# Tuning a minibinder against acylphosphatase

The starting design is a 92-residue minibinder that rests two helices against acylphosphatase, mostly on the enzyme's loops.

The target sequence: MISKRVIASGDVQGVYYRDTCRSTAVRHGVRGWVRNLPDGSVEALFEGEPEAVERLVEWAHEGSPAAFVDDVQIFEQEPGGLEGFEVRPTPTPRR

The starting binder: NRLLRKGIRITKKRMAKMRADNKPLKDKFLVVEEKQSEVDAAMEEQGATKELKKEMKTLDAIMDVLQGEKAPLKKKMKAHRKVLKALEKALQ

Backbone model:
């Protein structure tokens, strides 16, 4: 069980990136979440078997059909024991 | 490292311009995807009739053409991303 967090930059919002991410994660048995960020990027967390998580990270570079992904930053972290895969709301900026 | 920061800015500007130039293709993808969703919904409601299967086959063919148009643009963006990463690594 590993956990990786990714931040995908580019033309990645408004292109079904999050919906496609969720369906792809569910298909591979990957747990976690995905959300739009206020700066126009998409952030996701993938937890699961190493090979399945790597498939999602590879997918993140491609994205949905309409997406044009410029870059994917990858951060490794300890698994949080997440269940399921959800689309989360965009965080509000702090004051 | 003034030259490295300048190279990073130029590369990022080029990538941003390429994204803007790709917008018409992005919009075409979104139109076709919405139509595919409508046909899928009709198939769930009515069953996969001959007419709906033919319409989906046409939409799939259009999607293949759009993917062919996207491929060279994606390759170009990947090349710029490789340059950007090399410049950022050199700055560290």
């Amino acid at each position: 069980m590993i956990s990786k967090r990714v931040i995908a930059s580019g033309d990645v919002q408004g292109v079904y990136y999050r919906d496609t991410c969720r369906s792809t994660a569910v298909r591979h048995g990957v747990r976690g979440w995905v959300r739009n960020l206020p700066d126009g990027s998409v952030e996701a967390l993938f937890e699961g078997e190493p090979e399945a998580v790597e498939r999602l990270v590879e997918w993140a570079h491609e994205g949905s059909p309409a997406a044009f992904v410029d870059d994917v930053q990858i951060f490794e972290q300890e698994p949080g024991g997440l269940e399921g895969f959800e689309v989360r709301p965009t965080p509000t900026p702090r004051r | 490292n003034r030259l490295l920061r300048k190279g990073i800015r130029i590369t990022k500007k080029r990538m941003a311009k390429m994204r803007a130039d790709n917008k018409p293709l992005k919009d075409k993808f979104l139109v076709v995807e919405e139509k595919q969703s409508e046909v899928d919904a009709a198939m769930e409601e009515q069953g996969a009739t001959k007419e709906l299967k033919k319409e989906m086959k046409t939409l799939d063919a259009i999607m293949d053409v759009l993917q062919g148009e996207k491929a060279p643009l994606k390759k170009k963006m990947k090349a710029h991303r490789k340059v950007l990463k090399a410049l950022e690594k050199a700055l560290q």

On helix 1, K26 forms a salt bridge with target D11, while F29, L30 and E33 cover a patch made of target V15, Y16, P65 and A66. N22 touches target F68, and R19 pairs with target D70. On helix 2, K70 hydrogen-bonds to the backbone of target P65 and A67, while K74, R81 and K85 meet the target's acidic E62, D70 and D71.

Every structure and binding verdict here is computed rather than measured. Each mutant is built on the current lead, the best design so far, and compared with it. Residues belong to the binder unless marked as the target's.

## 1. Would E33F bind more weakly than the starting design, or more strongly?

More strongly, the prediction says. Glutamate and phenylalanine both lie against target Y16 and P65, but an aromatic ring probably suits those two rings better than a charged carboxylate does. Neighboring E34 also comes into contact with target Y16. This mutant becomes the current lead.

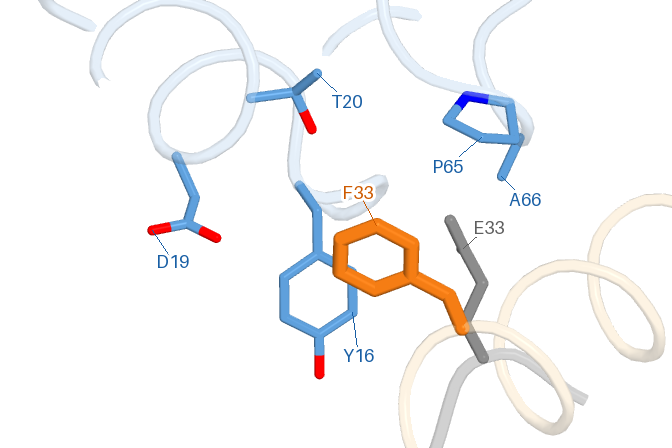
E33F beside target Y16 and P65, with the old side chain in gray, the new one in orange and target residues in blue. The close-ups each come from a single predicted structure, whose polar contacts are dashed; some don't hold up in repeat predictions, and the text doesn't count them.

## 2. Does N22Y raise binding?

It doesn't; predicted binding falls sharply. Asparagine rests against target F68, but with tyrosine the binder has no reliable placement. The larger ring may be hard to accommodate in this sequence, though there are no contacts to confirm that.

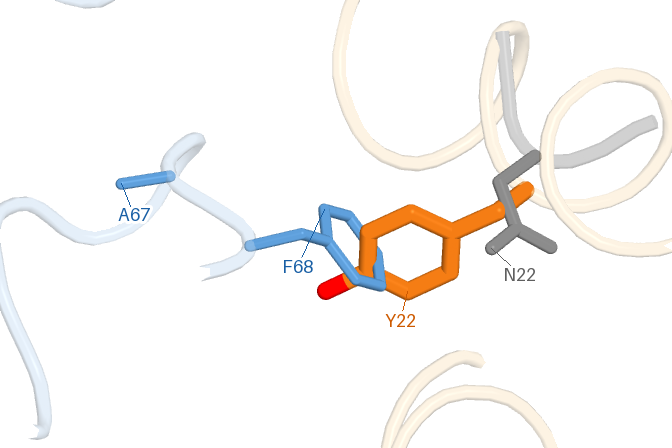
N22Y laid onto the earlier design's pose, near target A67 and F68.

## 3. Does K70N compromise recognition of the target?

Yes, predicted recognition is badly compromised. Lysine donates hydrogen bonds to the backbone of target P65 and A67 and leans on target F68. Asparagine is plausibly too short to do the same, and no convincing pose emerges.

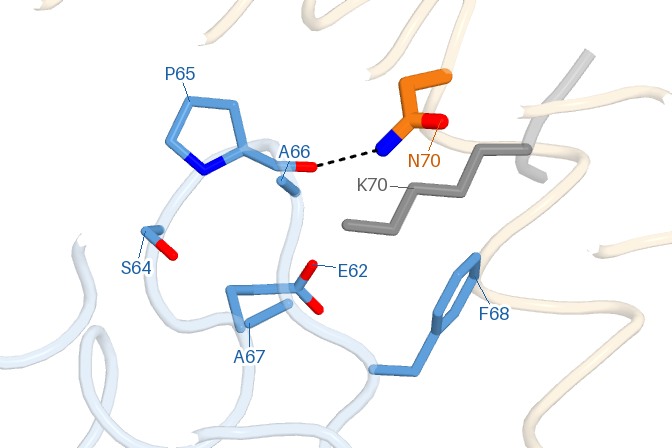
K70N near target P65, A67 and F68.

## 4. Would you keep L30W with K70V, or drop it?

Drop it; modelled binding suffers greatly. L30 nestles among target V15, Y16 and A66, where tryptophan may be too bulky, and valine cannot make K70's side-chain hydrogen bonds. The mutant's pose is uncertain, and either replacement could be responsible.

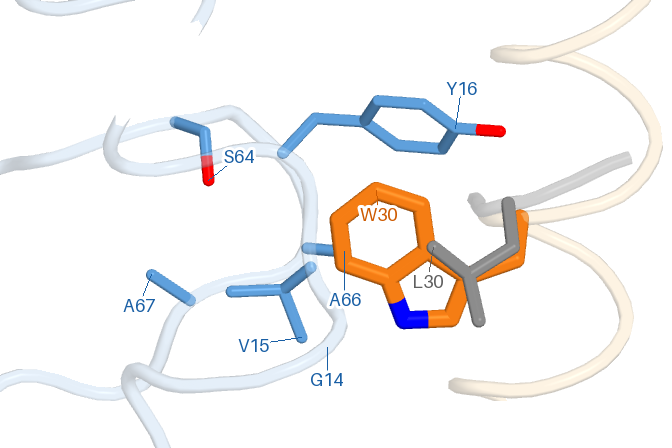
L30W laid onto the earlier design's pose, among target V15, Y16 and A66.

## 5. Do N22Y and F29I make the binder less effective?

No, it is predicted to bind far more effectively. Y22 keeps the contact with target F68 and adds a hydrogen bond to the backbone of target A66. I29 covers target P65 and A66, as phenylalanine does. On helix 2, Q67 gains a hydrogen bond to the backbone of target P65, and L73 and M77 meet target F68 as K70 leaves it.

Only F29I separates this from mutant 2, so it makes the difference when tyrosine is present, perhaps because a smaller side chain lets the helix settle. Both replacements pass into the current lead.

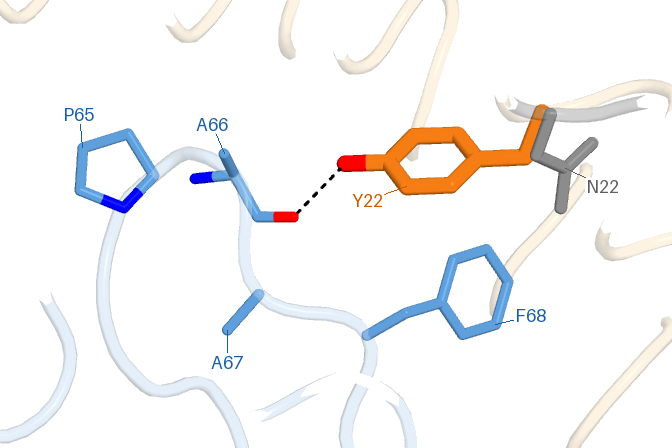
N22Y beside target A66 and F68.

## 6. Is I29A good or bad for binding?

Very bad, according to the prediction. Isoleucine covers target P65 and A66, whereas alanine only grazes the proline. The binder shifts, losing R19's salt bridge to target D70 and Y22's backbone hydrogen bond. A methyl group seems too small to support the helix here.

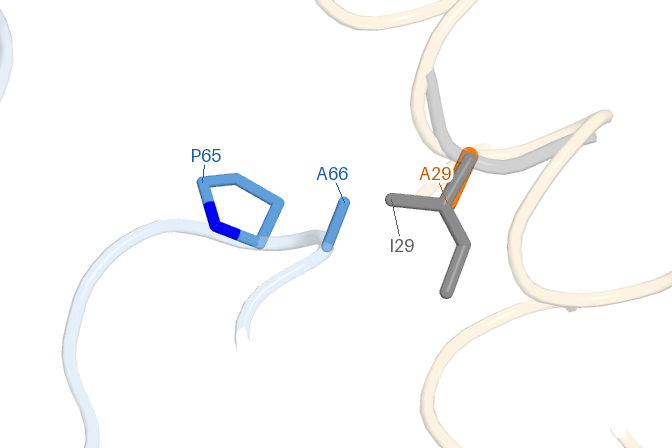
I29A opposite target P65 and A66.

## 7. Would I29W with E34I bind more weakly than the current lead, or more strongly?

Much more weakly, as modelled. Tryptophan touches target P65 but loses target A66, and I34 gives up glutamate's hydrogen bond and packing with target Y16. The binder moves, taking Y22 off target F68. Crowding at 29 is a plausible cause, but the loss at 34 could matter too.

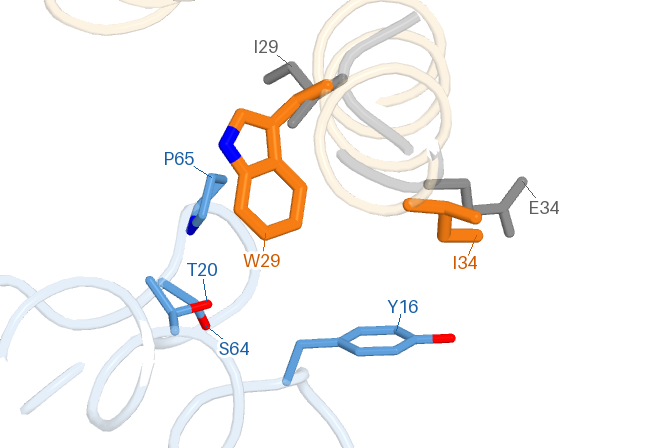
I29W and E34I near target Y16 and P65, with the old binder laid onto the new pose.

## 8. Do R19P and L30Y raise binding?

They don't; they lower predicted binding. Proline removes the salt bridge to target D70 and tends to disrupt helices. Y30 holds on to target Y16 but lacks leucine's contacts with target V15 and A66. Either loss could explain the decline.

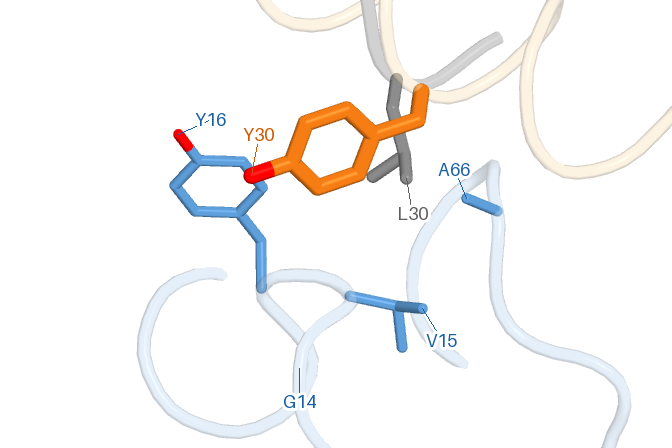
L30Y near target V15, Y16 and A66.

## 9. Do K70V and K74H compromise recognition?

Yes, computed recognition drops steeply. Valine loses the hydrogen bonds to the target's backbone and makes no lasting contact in their place. H74 leaves target E62 and merely brushes target F68 and V69. This fits an important role for K70, although the pair does not isolate it.

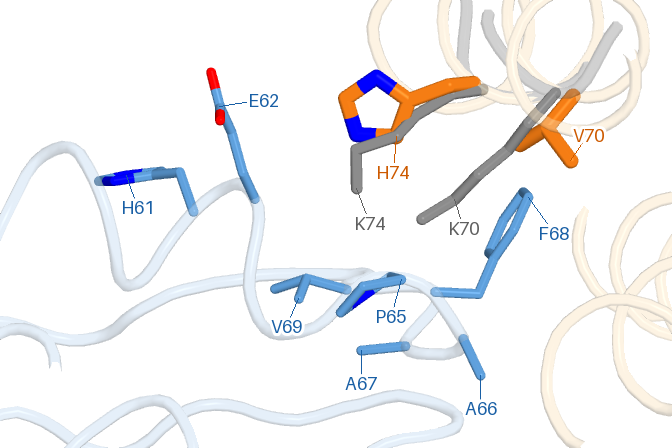
K70V and K74H near target E62, P65, A67 and F68.

## 10. Would you keep L30W on its own, or drop it?

Drop it; expected binding suffers heavily. Leucine's fit against target V15, Y16 and A66 gives way to a complex with no dependable pose. K70 is intact this time, so tryptophan alone is enough to do the damage, probably by overfilling the space between the target's loops.

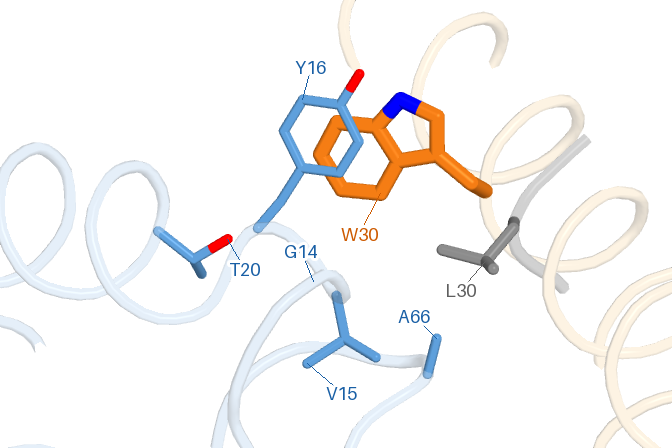
L30W beside target G14, V15, Y16 and A66.

## 11. Do K74M and M77V make the binder less effective?

No, it is predicted to be about equally effective. M74 trades contact with target E62 for target F68, and V77 touches that same ring, as M77 does. Both positions seem to have some latitude, but the current lead stays as it is.

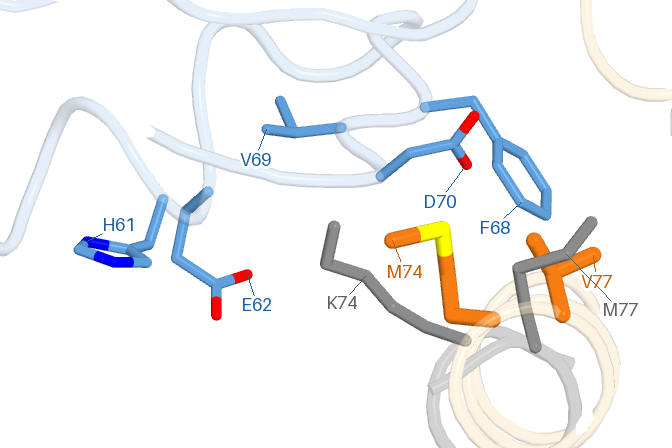
K74M and M77V near target E62 and F68.

## 12. Is I29Y with F33I good or bad for binding?

Bad, in the prediction. Y29 still covers target P65 and A66, but I33 keeps only target Y16 and lets go of the proline. E34 loses target Y16 and L30 loses target A66. A new salt bridge from K70 to target E62 apparently cannot offset the looser packing along helix 1.

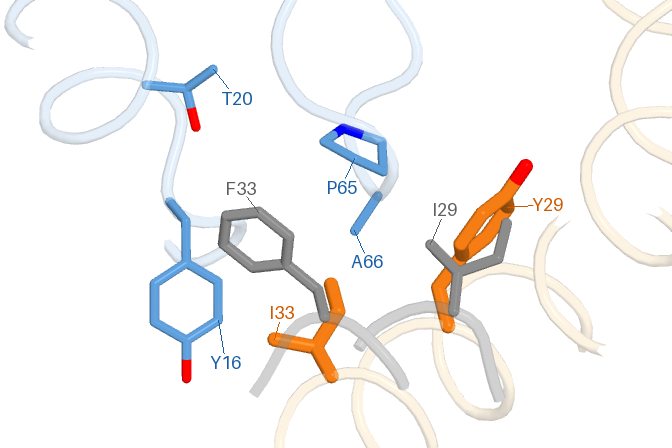
I29Y and F33I opposite target Y16, P65 and A66.

## 13. Would K26S with F33M bind more weakly than the current lead, or more strongly?

Far weaker binding is expected. Serine exchanges the salt bridge with target D11 for a hydrogen bond to the backbone of target A66, which Y22 loses. Methionine keeps phenylalanine's partners, target Y16 and P65. The missing charge is a natural suspect, though the missing ring may contribute.

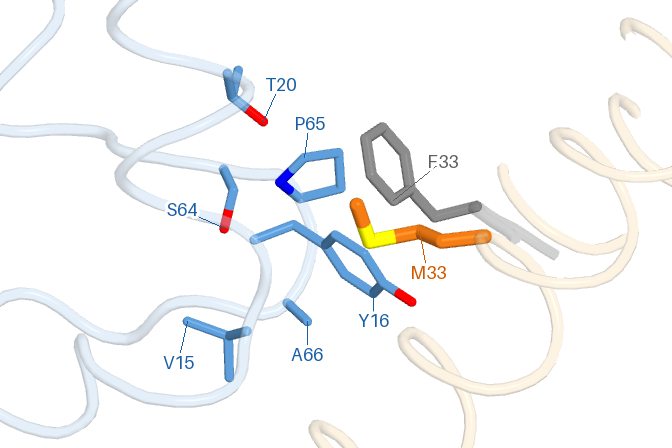
F33M beside target Y16 and P65.

## 14. Do Y22F and D27K raise binding?

They don't; predicted binding is essentially flat. F22 stays against target F68 without tyrosine's hydrogen bond, suggesting that the hydroxyl is dispensable. Position 27 makes no consistent contact with either charge. Neither replacement is carried forward.

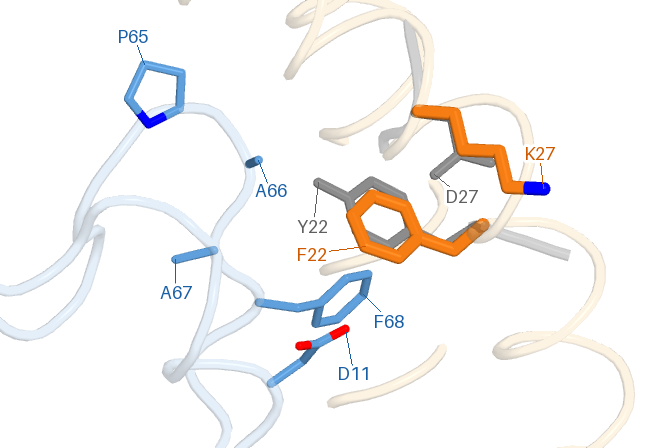
Y22F and D27K with target D11, A66 and F68.

## 15. Do K70R and K74R compromise recognition?

Yes, severely, in the modelled complex. R70 preserves the backbone hydrogen bonds and adds contact with target F68. R74 reaches that ring too, gaining a salt bridge to target E62 and a hydrogen bond to the backbone of target H61. These contacts don't explain the drop: a busier interface need not be a better one.

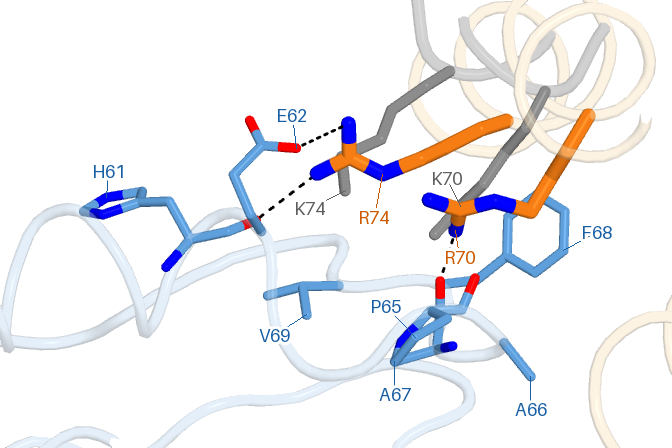
K70R and K74R near target H61, E62, P65, A67 and F68.

## 16. Would you keep K26R, or drop it?

Either way; predicted binding hardly shifts. Arginine preserves the salt bridge with target D11 while its packing moves to target V15. Either long, positive side chain seems to serve, and the current lead retains lysine.

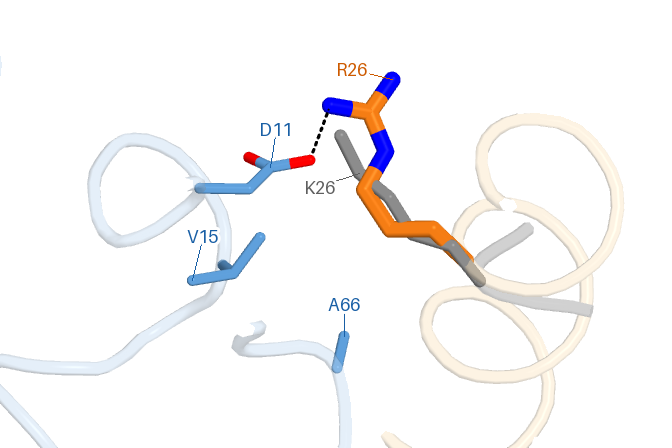
K26R beside target D11 and V15.

## 17. Do K26Y and I29Y make the binder less effective?

Yes, it is computed to be far less effective, and it sits differently. Y26 abandons target D11 to hydrogen-bond with target W59 and the backbone of target G63. Y29 moves from target P65 and A66 to target E62. Since Y29 keeps its usual partners in mutant 12, the replacement at 26 may be what tips the binder out of place.

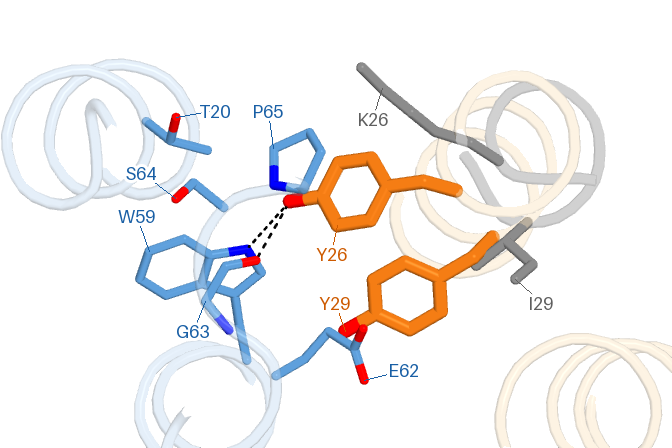
K26Y and I29Y near target W59, E62 and G63, with the old binder laid onto the new pose.

## 18. Is M77L with R81N good or bad for binding?

Good, by the prediction. Leucine takes over methionine's contact with target F68. N81 still touches target D70, but lacks arginine's backbone hydrogen bond there and its contact with target D71. Meanwhile, K70 and K74 settle against target F68 as L73 leaves it, and Y22 redirects its hydrogen bond to target D11. Shorter side chains may let helix 2 sit more comfortably. This mutant becomes the current lead.

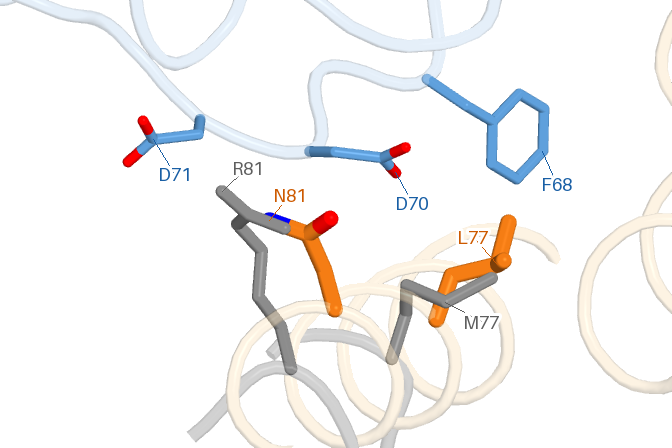
M77L and R81N near target F68, D70 and D71.

## 19. Would N81R bind more weakly than the current lead, or more strongly?

More weakly, the model suggests. Arginine regains the hydrogen bond to the backbone of target D70 and forms a salt bridge with target D71, while Y22 loses its bond to target D11. This reversal isolates position 81: with L77 present, asparagine is favored and stays. The local contacts don't show why, so the benefit may lie in how the whole binder sits.

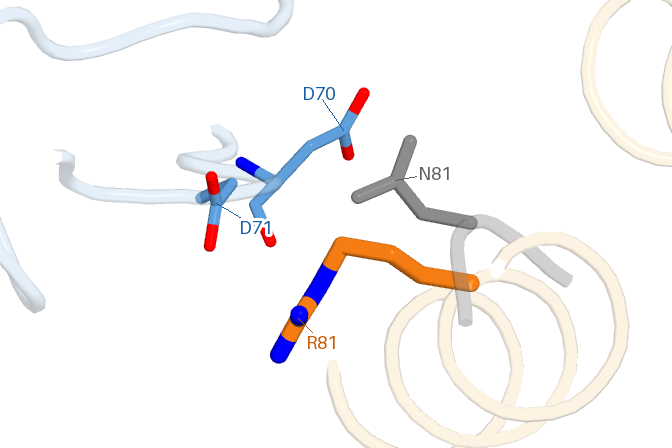
N81R beside target D70 and D71.

## The resulting design and what this target wants

Mutant 18 is the best of the series, carrying N22Y, F29I, E33F, M77L and R81N. Its modelled interface is well defined, and it is predicted to bind far better than the starting design.

Its sequence: NRLLRKGIRITKKRMAKMRADYKPLKDKILVVFEKQSEVDAAMEEQGATKELKKEMKTLDAIMDVLQGEKAPLKKKLKAHNKVLKALEKALQ

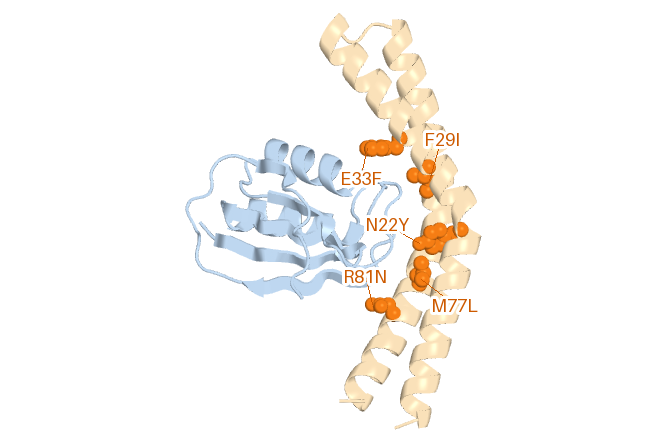
The whole final complex, with the target in pale blue, the binder in pale orange and side chains that differ from the start as orange spheres.

The predictions favor carefully sized hydrophobic side chains over target V15, Y16, P65 and A66: isoleucine at 29, leucine at 30 and phenylalanine at 33. Around target F68, they favor an aromatic ring at 22, provided I29 accompanies it, and a nonpolar side chain at 77.

Among polar contacts, they favor lysine at 70 to reach the backbone of target P65 and A67, lysine or arginine at 26 for target D11, and asparagine over arginine at 81. The best design also retains salt bridges from R19, K74 and K85 to target D70, E62 and D71, along with E34's hydrogen bond to target Y16, though none is tested alone.

The predictions argue against alanine at 29, tryptophan at 30 and replacing K70. With less certainty, because the evidence comes from paired replacements, they also discourage large rings at 29, proline at 19 and losing the positive charge at 26. On this surface, fit appears to matter more than extra bulk or extra salt bridges.